The target was a PUM-HD domain-containing protein from Mesangiospermae.

Target sequence: MSEITFYSLVVEKCLNLAKEEDRIKIIKELMNSPQFLQILQDAYGNYVIQSALKLCKGALNAALVEAIKPHVPVLWSHPYGKKVILSSSNLKK

Starting nanobody, numbered sequentially like the target: QVQLVESGGALVQPGGSLRLSCAASGFTSDGYIERWYRQAPGKEREWVAGMFSALGVISYEDSVKGRFTISRDDARNTVYLQMNSLKPEDTAVYYCNVERYRSYWGQGTQVTVSS

Here is the predicted structure of the unmutated complex.
């Protein structure tokens, strides 16, 4: 298992089990991670980001969308990254 | 301030075992992501193992899976890496890393596996 997949599993557990305050913190840490682009393109991490986009509301969702947008050109050419884009109408345009 | 001190690095023969320790000071709460990395001469630092014990997540890099075990002693605020069936390829400086709000690193401990 890779470090990227490990971190993606931690994020997934936090999304499903953590209190809202802790969930917000982990998503902010995720968006600021130097590995964020690698997570978006990971075989497991792409699904975790899609779940985060569904579960996050309001300003946190908007922040996550804005964090992904600069990477959209690279993600379109990647089989897992493409799935993240297709999962959200805000990322398609 | 959070400080991390690794210890337990040594010279061992192939097939041997070694336990590394990472003693933490300056924090007392659970909820940290704990990791071990290693860096061999002329190579990039690589992730070895990770743990988020608050939610029961533990994972290993493929080449060490089944041989290495990450664990934690809450009373001592210490993270361990038990390394069994050591190979020459495991020779490296080993670093512990903990993360919550910030990322903290130790200075490393040398492990040498040689006959």
């Amino acid at each position: 298992m890779s470090e990227i997949t490990f971190y993606s599993l931690v994020v997934e557990k936090c999304l499903n089990l953590a209190k809202e305050e802790d969930r917000i913190k982990i998503i902010k840490e995720l968006m600021n991670s130097p590995q964020f682009l690698q997570i978006l393109q990971d075989a497991y991490g792409n699904y975790v980001i899609q779940s985060a986009l569904k579960l996050c509301k309001g300003a946190l969702n908007a922040a996550l969308v804005e964090a992904i947008k600069p990477h959209v050109p690279v993600l379109w050419s990647h089989p897992y990254g493409k799935k993240v884009i297709l999962s959200s109408s805000n990322l398609k345009k | 301030q959070v400080q991390l001190v690794e210890s337990g690095g040594a010279l061992v023969q192939p097939g041997g075992s070694l336990r590394l320790s990472c003693a933490a000071s300056g924090f007392t709460s659970d909820g940290y992501i704990e990791r071990w990395y290693r860096q061999a001469p002329g190579k990039e630092r690589e992730w070895v193992a990770g743990m988020f014990s608050a939610l029961g997540v533990i994972s290993y890099e493929d080449s060490v899976k089944g041989r290495f075990t990450i664990s934690r002693d809450d009373a001592r605020n210490t993270v361990y890496l038990q390394m069994n069936s050591l190979k020459p390829e495991d020779t490296a400086v080993y670093y512990c890393n903990v993360e919550r709000y910030r990322s903290y690193w130790g200075q490393g401990t040398q492990v040498t596996v040689s006959s």

None of these binders was made or assayed; all structures and binding effects were computed.

## Round 1: R35Y+V57E

In the starting binder, the first baseline, R35 of CDR1 formed a salt bridge with target E3, and V57 of CDR2 lay against target F6, V10 and K13. Predicted binding was reduced by R35Y+V57E. No reliable pose emerged. Removing the ion pair or placing a charge on a largely nonpolar patch could each have been responsible.

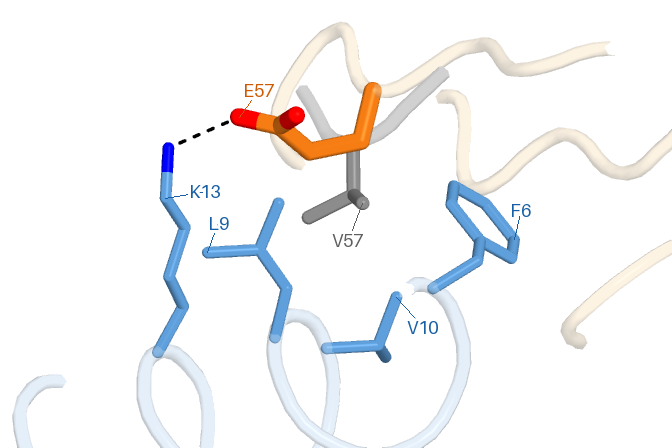
V57E near target F6, L9, V10 and K13, with the old side chain gray, the new one orange and target residues blue. Here and below, any dashes link polar atoms that lie close in one sampled model; the text follows the consensus of the predictions, so the two can differ.

## Round 2: I33P+M51E

Binder I33 rested on target F6, Y7 and V10, whereas M51 only grazed F6. Together the swaps were predicted to be strongly deleterious. The variant could not be placed with confidence. Proline may have distorted CDR1, although the charge introduced at 51 was an equally untested suspect.

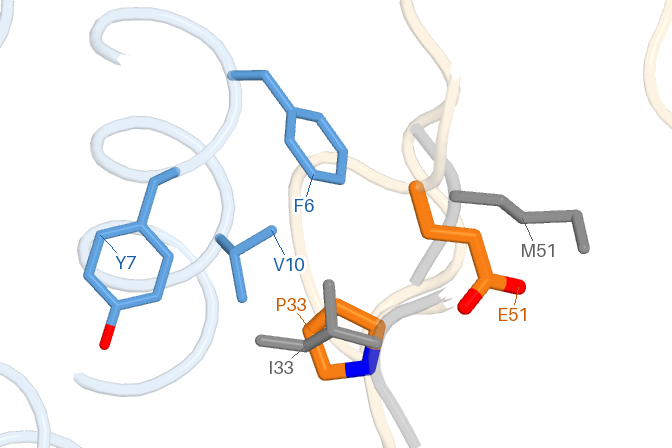
I33P+M51E laid onto the earlier pose, with target F6, Y7 and V10.

## Round 3: L55I

The CDR2 residue L55 contacted target K13 and C14. Its isomer isoleucine was expected to reduce affinity, and the binding mode became uncertain. Since only the branching had changed, this site probably depended on side-chain shape as well as hydrophobicity.

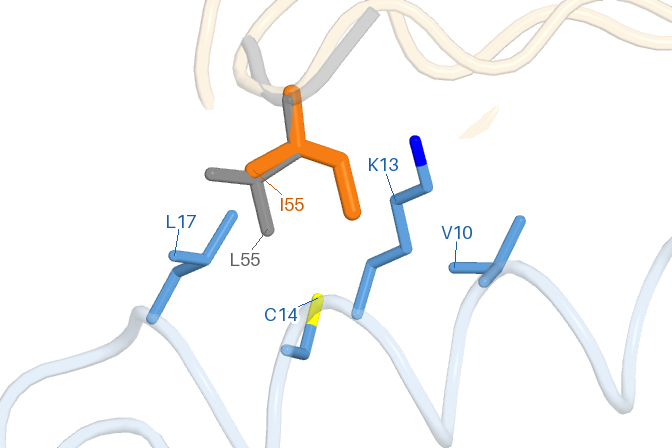
L55I beside target V10, K13, C14 and L17.

## Round 4: R100N

R100, in CDR3, made only marginal contact with target E29. Predicted binding was essentially unchanged by R100N, and the baseline was retained. The asparagine brushed target K25 and E29, while binder I33 gained contact with target I26. The arginine's charge apparently contributed little despite the nearby glutamate.

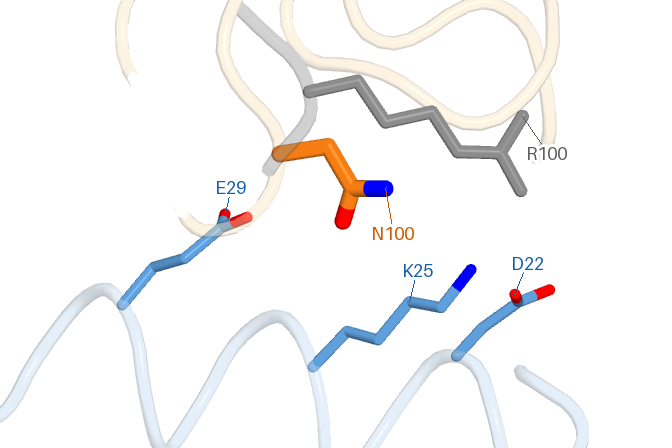
R100N with target D22, K25 and E29.

## Round 5: F52L+R100G

Binder F52 covered target V10 and C14, and R100 remained at the fringe of E29. The double swap was far inferior by the score and yielded no dependable complex. Leucine may have fitted poorly, or glycine may have loosened CDR3; the two effects were not separable.

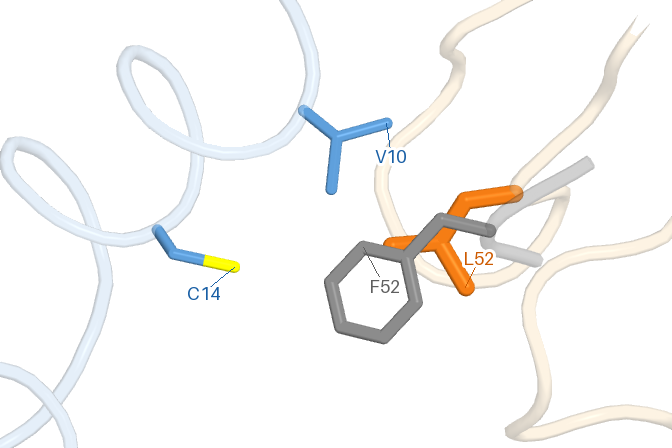
F52L next to target V10 and C14.

## Round 6: E99G+R102Y

Neither E99 nor R102 of CDR3 had a persistent contact with the target. Replacing both was predicted to be beneficial, and the variant became the baseline.

Y102 lay against target Y7, N32, S33 and P34, and G99 skimmed target E29. Binder F52 also reached target I26 and V57 reached L9, although R35 lost its salt bridge to E3. The aromatic ring plausibly extended the interface onto the target's loop, but removing an acid near target E29 may also have helped.

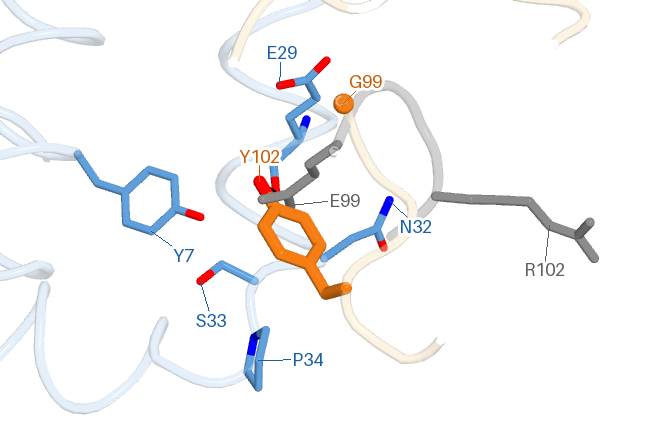
E99G+R102Y with target Y7, E29, N32, S33 and P34, the old binder laid onto the new pose.

## Round 7: R35H+F52N

Binder R35 now rested on target Y7 and hydrogen-bonded to it, while F52 spanned target V10, C14 and I26. R35H+F52N was expected to reduce affinity sharply. No convincing pose was found. Histidine may have been too short to reach Y7, and asparagine was probably ill suited to a hydrophobic patch.

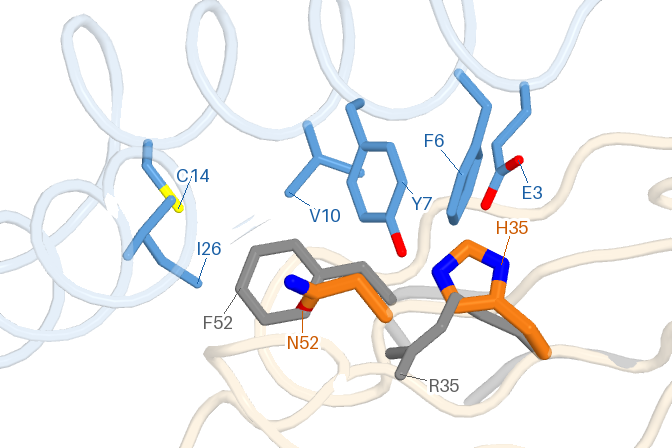
R35H+F52N laid onto the earlier pose, with target E3, F6, Y7, V10, C14 and I26.

## Round 8: F52V+R100N

Binder F52 still touched target V10, C14 and I26, and R100 leaned on target E29. Predicted binding was improved by F52V+R100N, and both swaps were carried forward.

V52 kept only target V10, and N100 lightly touched E29 and N32. Binder L55 spread onto target V10 and I26, and I33 onto L30, while V57 left V10. The compact valine may have let L55 settle closer. The earlier neutrality of R100N pointed toward F52V as the cause, though that test used a different baseline.

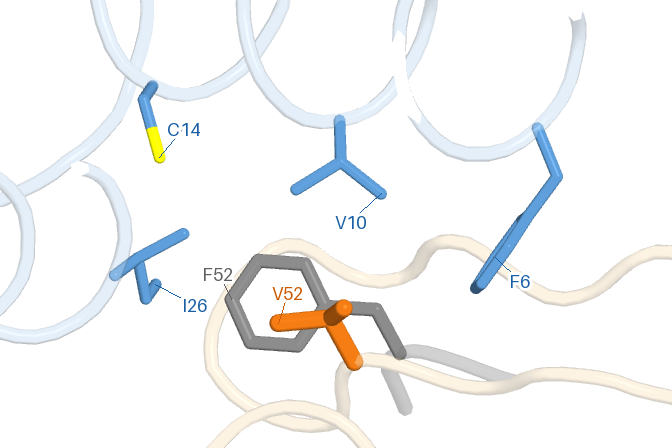
F52V among target F6, V10, C14 and I26.

## Round 9: D30W+Y102V

Binder D30 scarcely met target E29, and Y102 sat against target P34. This combination was predicted to be highly deleterious, leaving the complex poorly defined. Valine could hardly reproduce a ring's contact with proline, but the bulky tryptophan in CDR1 may also have interfered.

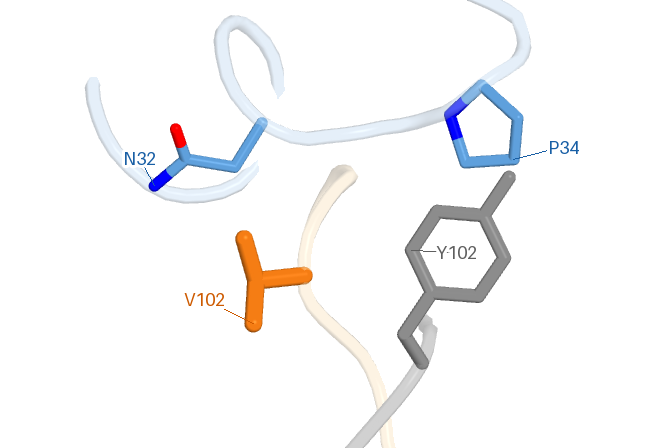
Y102V laid onto the earlier pose, with target N32 and P34.

## Round 10: S29E+G50Y

Binder S29 had no stable target contact, and G50 only just reached target F6. With S29E+G50Y, predicted binding was greatly reduced and no pose could be trusted. A tyrosine may have crowded F6, although the added acid could not be excluded as a cause.

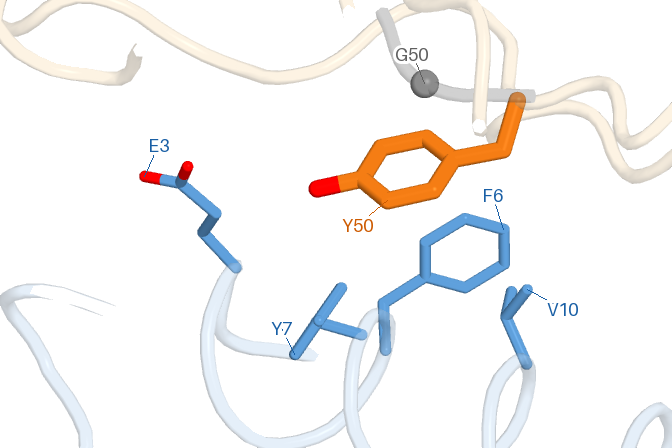
G50Y facing target E3, F6, Y7 and V10.

## Round 11: G50L

Binder G50, with its faint contact to target F6, was next changed alone. The leucine variant was markedly inferior by the score and again lacked a credible pose. Because even a nonpolar residue was disfavored on this nonpolar surface, the likely constraint was space: glycine seemed to leave room for the target helix.

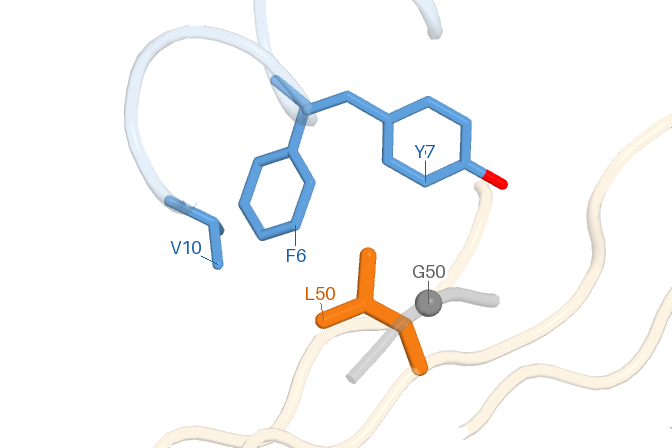
G50L facing target F6, Y7 and V10.

## Round 12: S29T+A54G

Binder S29 made no lasting contact, while A54 bordered target D22. These two small swaps were expected to reduce affinity substantially. Neither new residue engaged the target steadily. Binder I33 exchanged target L30 for V10, and L55 lost V10. Such modest shifts did not explain the size of the effect, though greater CDR2 flexibility was a possibility.

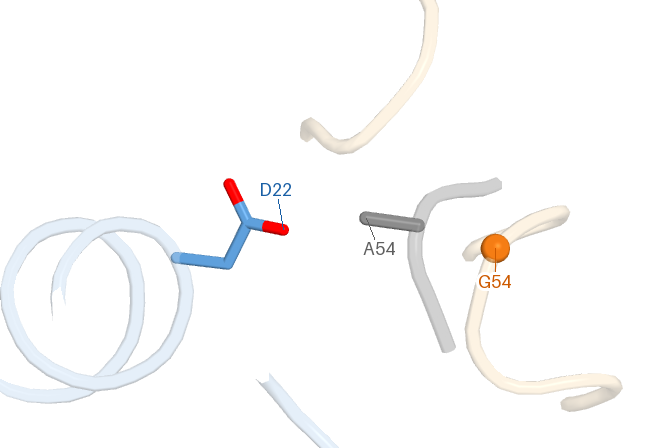
A54G near target D22.

## Round 13: Y32F+S59V

Binder Y32 lay on target K25 and I26, and S59 on target M1 and F6. Predicted binding was much reduced by Y32F+S59V, and the placement of the binder was unresolved. Both swaps removed a hydroxyl, but neither group had a listed hydrogen bond to the target; the branched valine may instead have crowded the target's N-terminus.

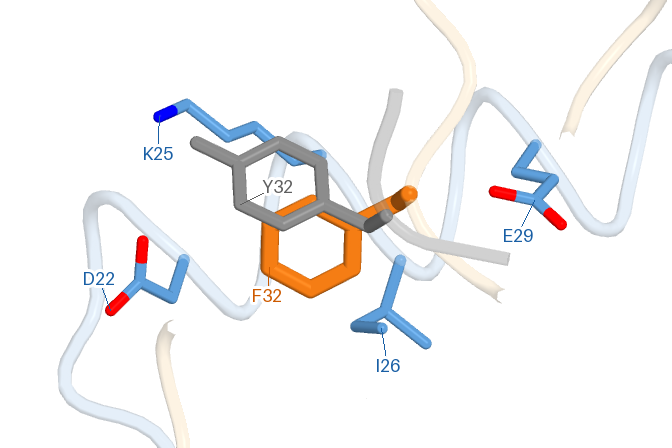
Y32F with target D22, K25, I26 and E29.

## Round 14: Y32I

The same CDR1 tyrosine, resting on target K25 and I26, was replaced alone. Y32I was predicted to be strongly beneficial and entered the baseline.

I32 preserved both contacts, added target D22 and formed a hydrogen bond from its backbone to target E29. Binder Y102 also came to rest on E29, while I33 lost target L30. The smaller aliphatic residue probably let the CDR1 backbone approach this helix more closely. Evidently the tyrosine hydroxyl was dispensable.

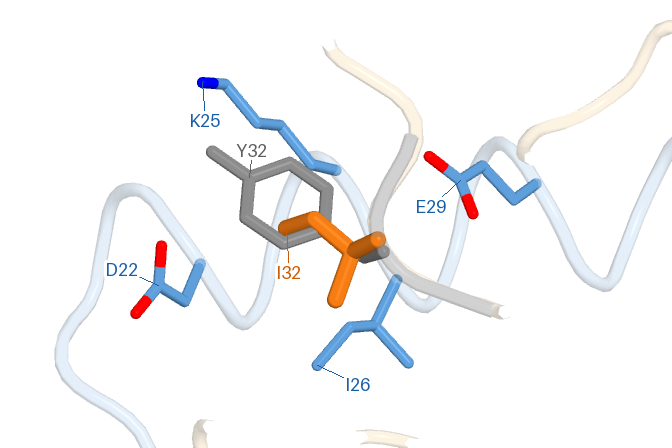
Y32I with target D22, K25, I26 and E29.

## Round 15: G50M+V57E

Binder G50 lay at the edge of target F6, and V57 contacted target F6, L9 and K13. The pair was far inferior to the baseline by the score, with no well-supported pose. This agreed with a lack of room at position 50. Glutamate at 57 had now appeared in two disfavored variants, despite the nearby target lysine, but never alone.

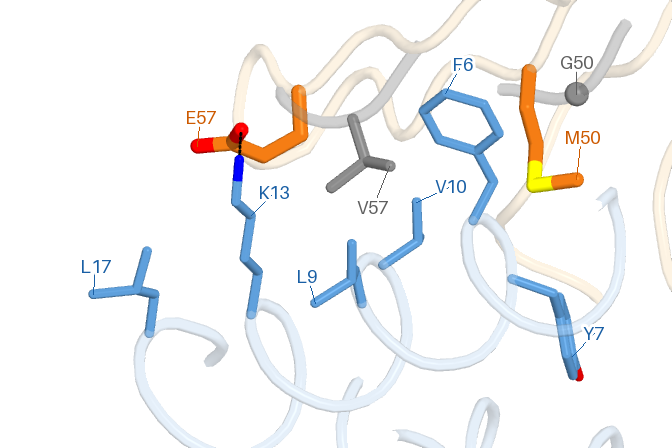
G50M+V57E with target F6, Y7, L9, V10, K13 and L17.

## Round 16: S29H+S59T

Binder S29 remained without a steady partner, and S59 adjoined target M1 and F6. S29H+S59T was expected to reduce affinity considerably. H29 found no stable contact, and T59 retained only target F6. The backbone hydrogen bond between binder Y60 and target M1 disappeared, as did the contact of I32 with target D22. As with valine, branching at 59 may have displaced the target's N-terminus, although neither swap was isolated.

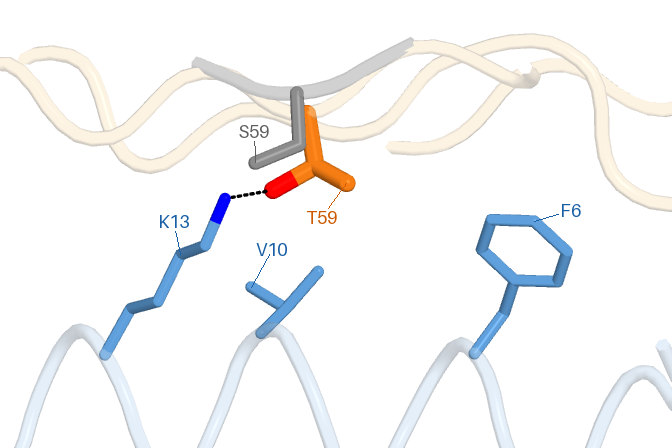
S59T with target F6, V10 and K13, the old binder laid onto the new pose.

## Round 17: I33H+V57I

Binder I33 touched target F6, Y7 and E29, hydrogen-bonding to the last through its backbone; V57 met target F6, L9 and K13. The swaps were predicted to be severely deleterious.

H33 kept the same neighbors and hydrogen-bonded to E29, whereas I57 lost L9. Binder R35 abandoned target Y7 for a salt bridge with E29, and I32 lost its backbone bond to E29. New hydrogen bonds joined the binder's S29 backbone to target K25 and Y102 to target Y7. These polar gains apparently failed to offset a polar ring beside the target's aromatics, a poorer fit at 57, or both.

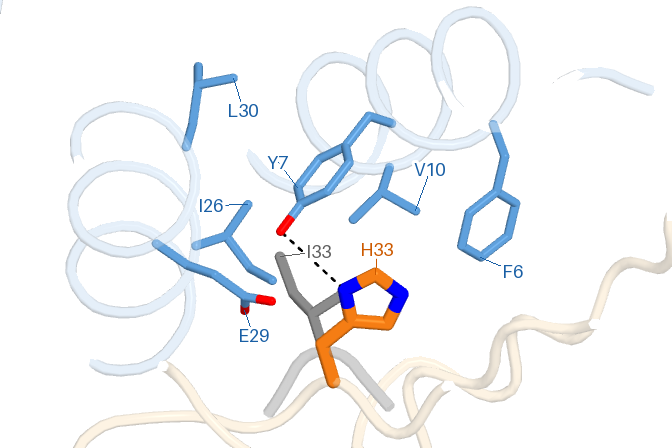
I33H among target F6, Y7, V10, I26, E29 and L30.

## Round 18: N100Y

Binder N100 nestled against target E29 and N32. On its replacement by tyrosine, predicted binding was heavily reduced and the pose became unreliable. Long, flexible arginine had been tolerated in earlier baselines, so the rigid ring was a likelier obstacle than length.

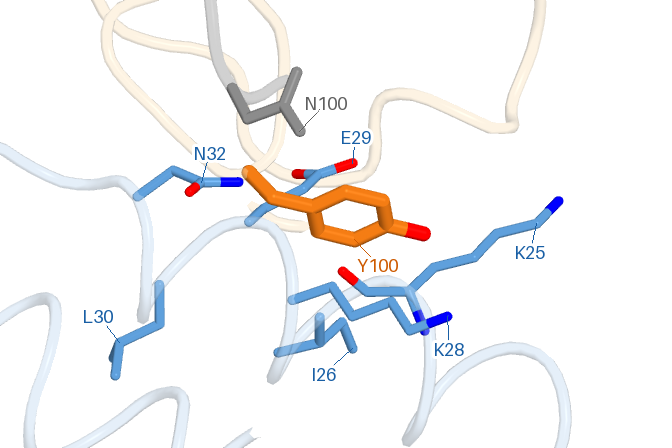
N100Y laid onto the earlier pose, with target K25, I26, K28, E29, L30 and N32.

## Round 19: Y102K

Binder Y102 covered target E29, N32, S33 and P34 and hydrogen-bonded to the E29 backbone. Y102K was expected to reduce affinity. The lysine made no sustained contact, and binder R35 no longer lay against target Y7. Like the original arginine, a flexible cation seemed unable to do the work of the ring.

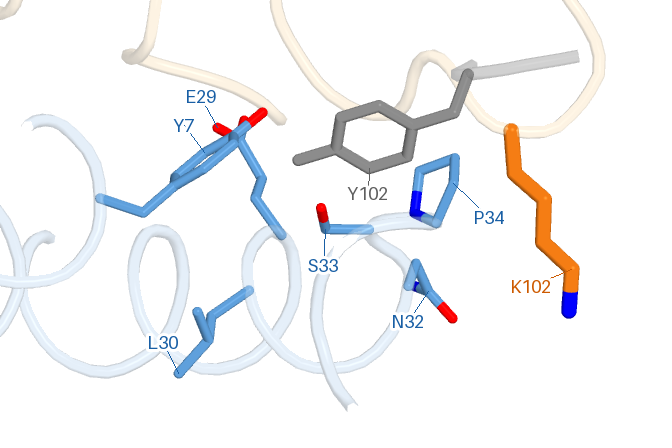
Y102K with target Y7, E29, L30, N32, S33 and P34.

## The final design and the target's preferences

The best design was the baseline from round 14, carrying Y32I+F52V+E99G+R100N+R102Y. It was far superior to the starting nanobody by the score, and its interface was modelled with confidence.

Final sequence: QVQLVESGGALVQPGGSLRLSCAASGFTSDGIIERWYRQAPGKEREWVAGMVSALGVISYEDSVKGRFTISRDDARNTVYLQMNSLKPEDTAVYYCNVGNYYSYWGQGTQVTVSS

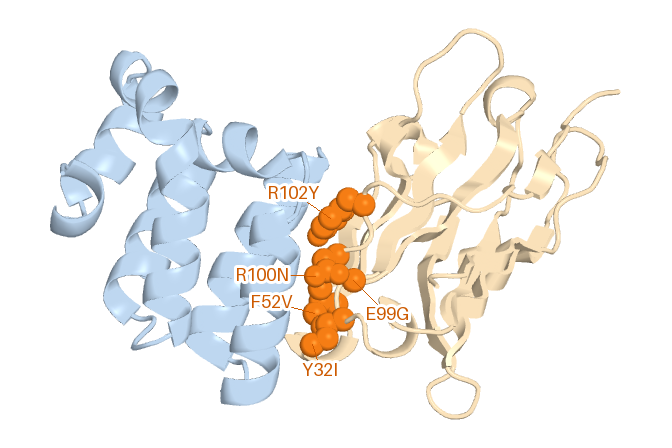
The final complex, with the target pale blue, the binder pale orange and the side chains that differ from the start as orange spheres.

The predictions favored closely fitted aliphatic residues against the target's helices: binder I33 on F6 and Y7, V52 on V10, V57 on F6, L9 and K13, and L55 across V10, K13, C14, A18 and I26. On the helix bearing target E29, they favored isoleucine at binder position 32, with the backbones of I32 and I33 bonding to that glutamate. Tyrosine at 102 suited the target's N32 to P34 stretch, with a small polar residue at 100 alongside.

Binder R35 held target Y7, while Y37, W47, S59, Y60 and D62 secured the target's N-terminal end. Of these, Y37, W47, Y60 and D62 were never varied.

Single swaps argued against bulk at binder position 50, isoleucine at 55, tyrosine at 100 and lysine at 102. Paired swaps cautioned, less conclusively, against branching at 59 and polar residues at 33, 52 and 57. Overall, the predictions favored shape complementarity over additional bulk or charge.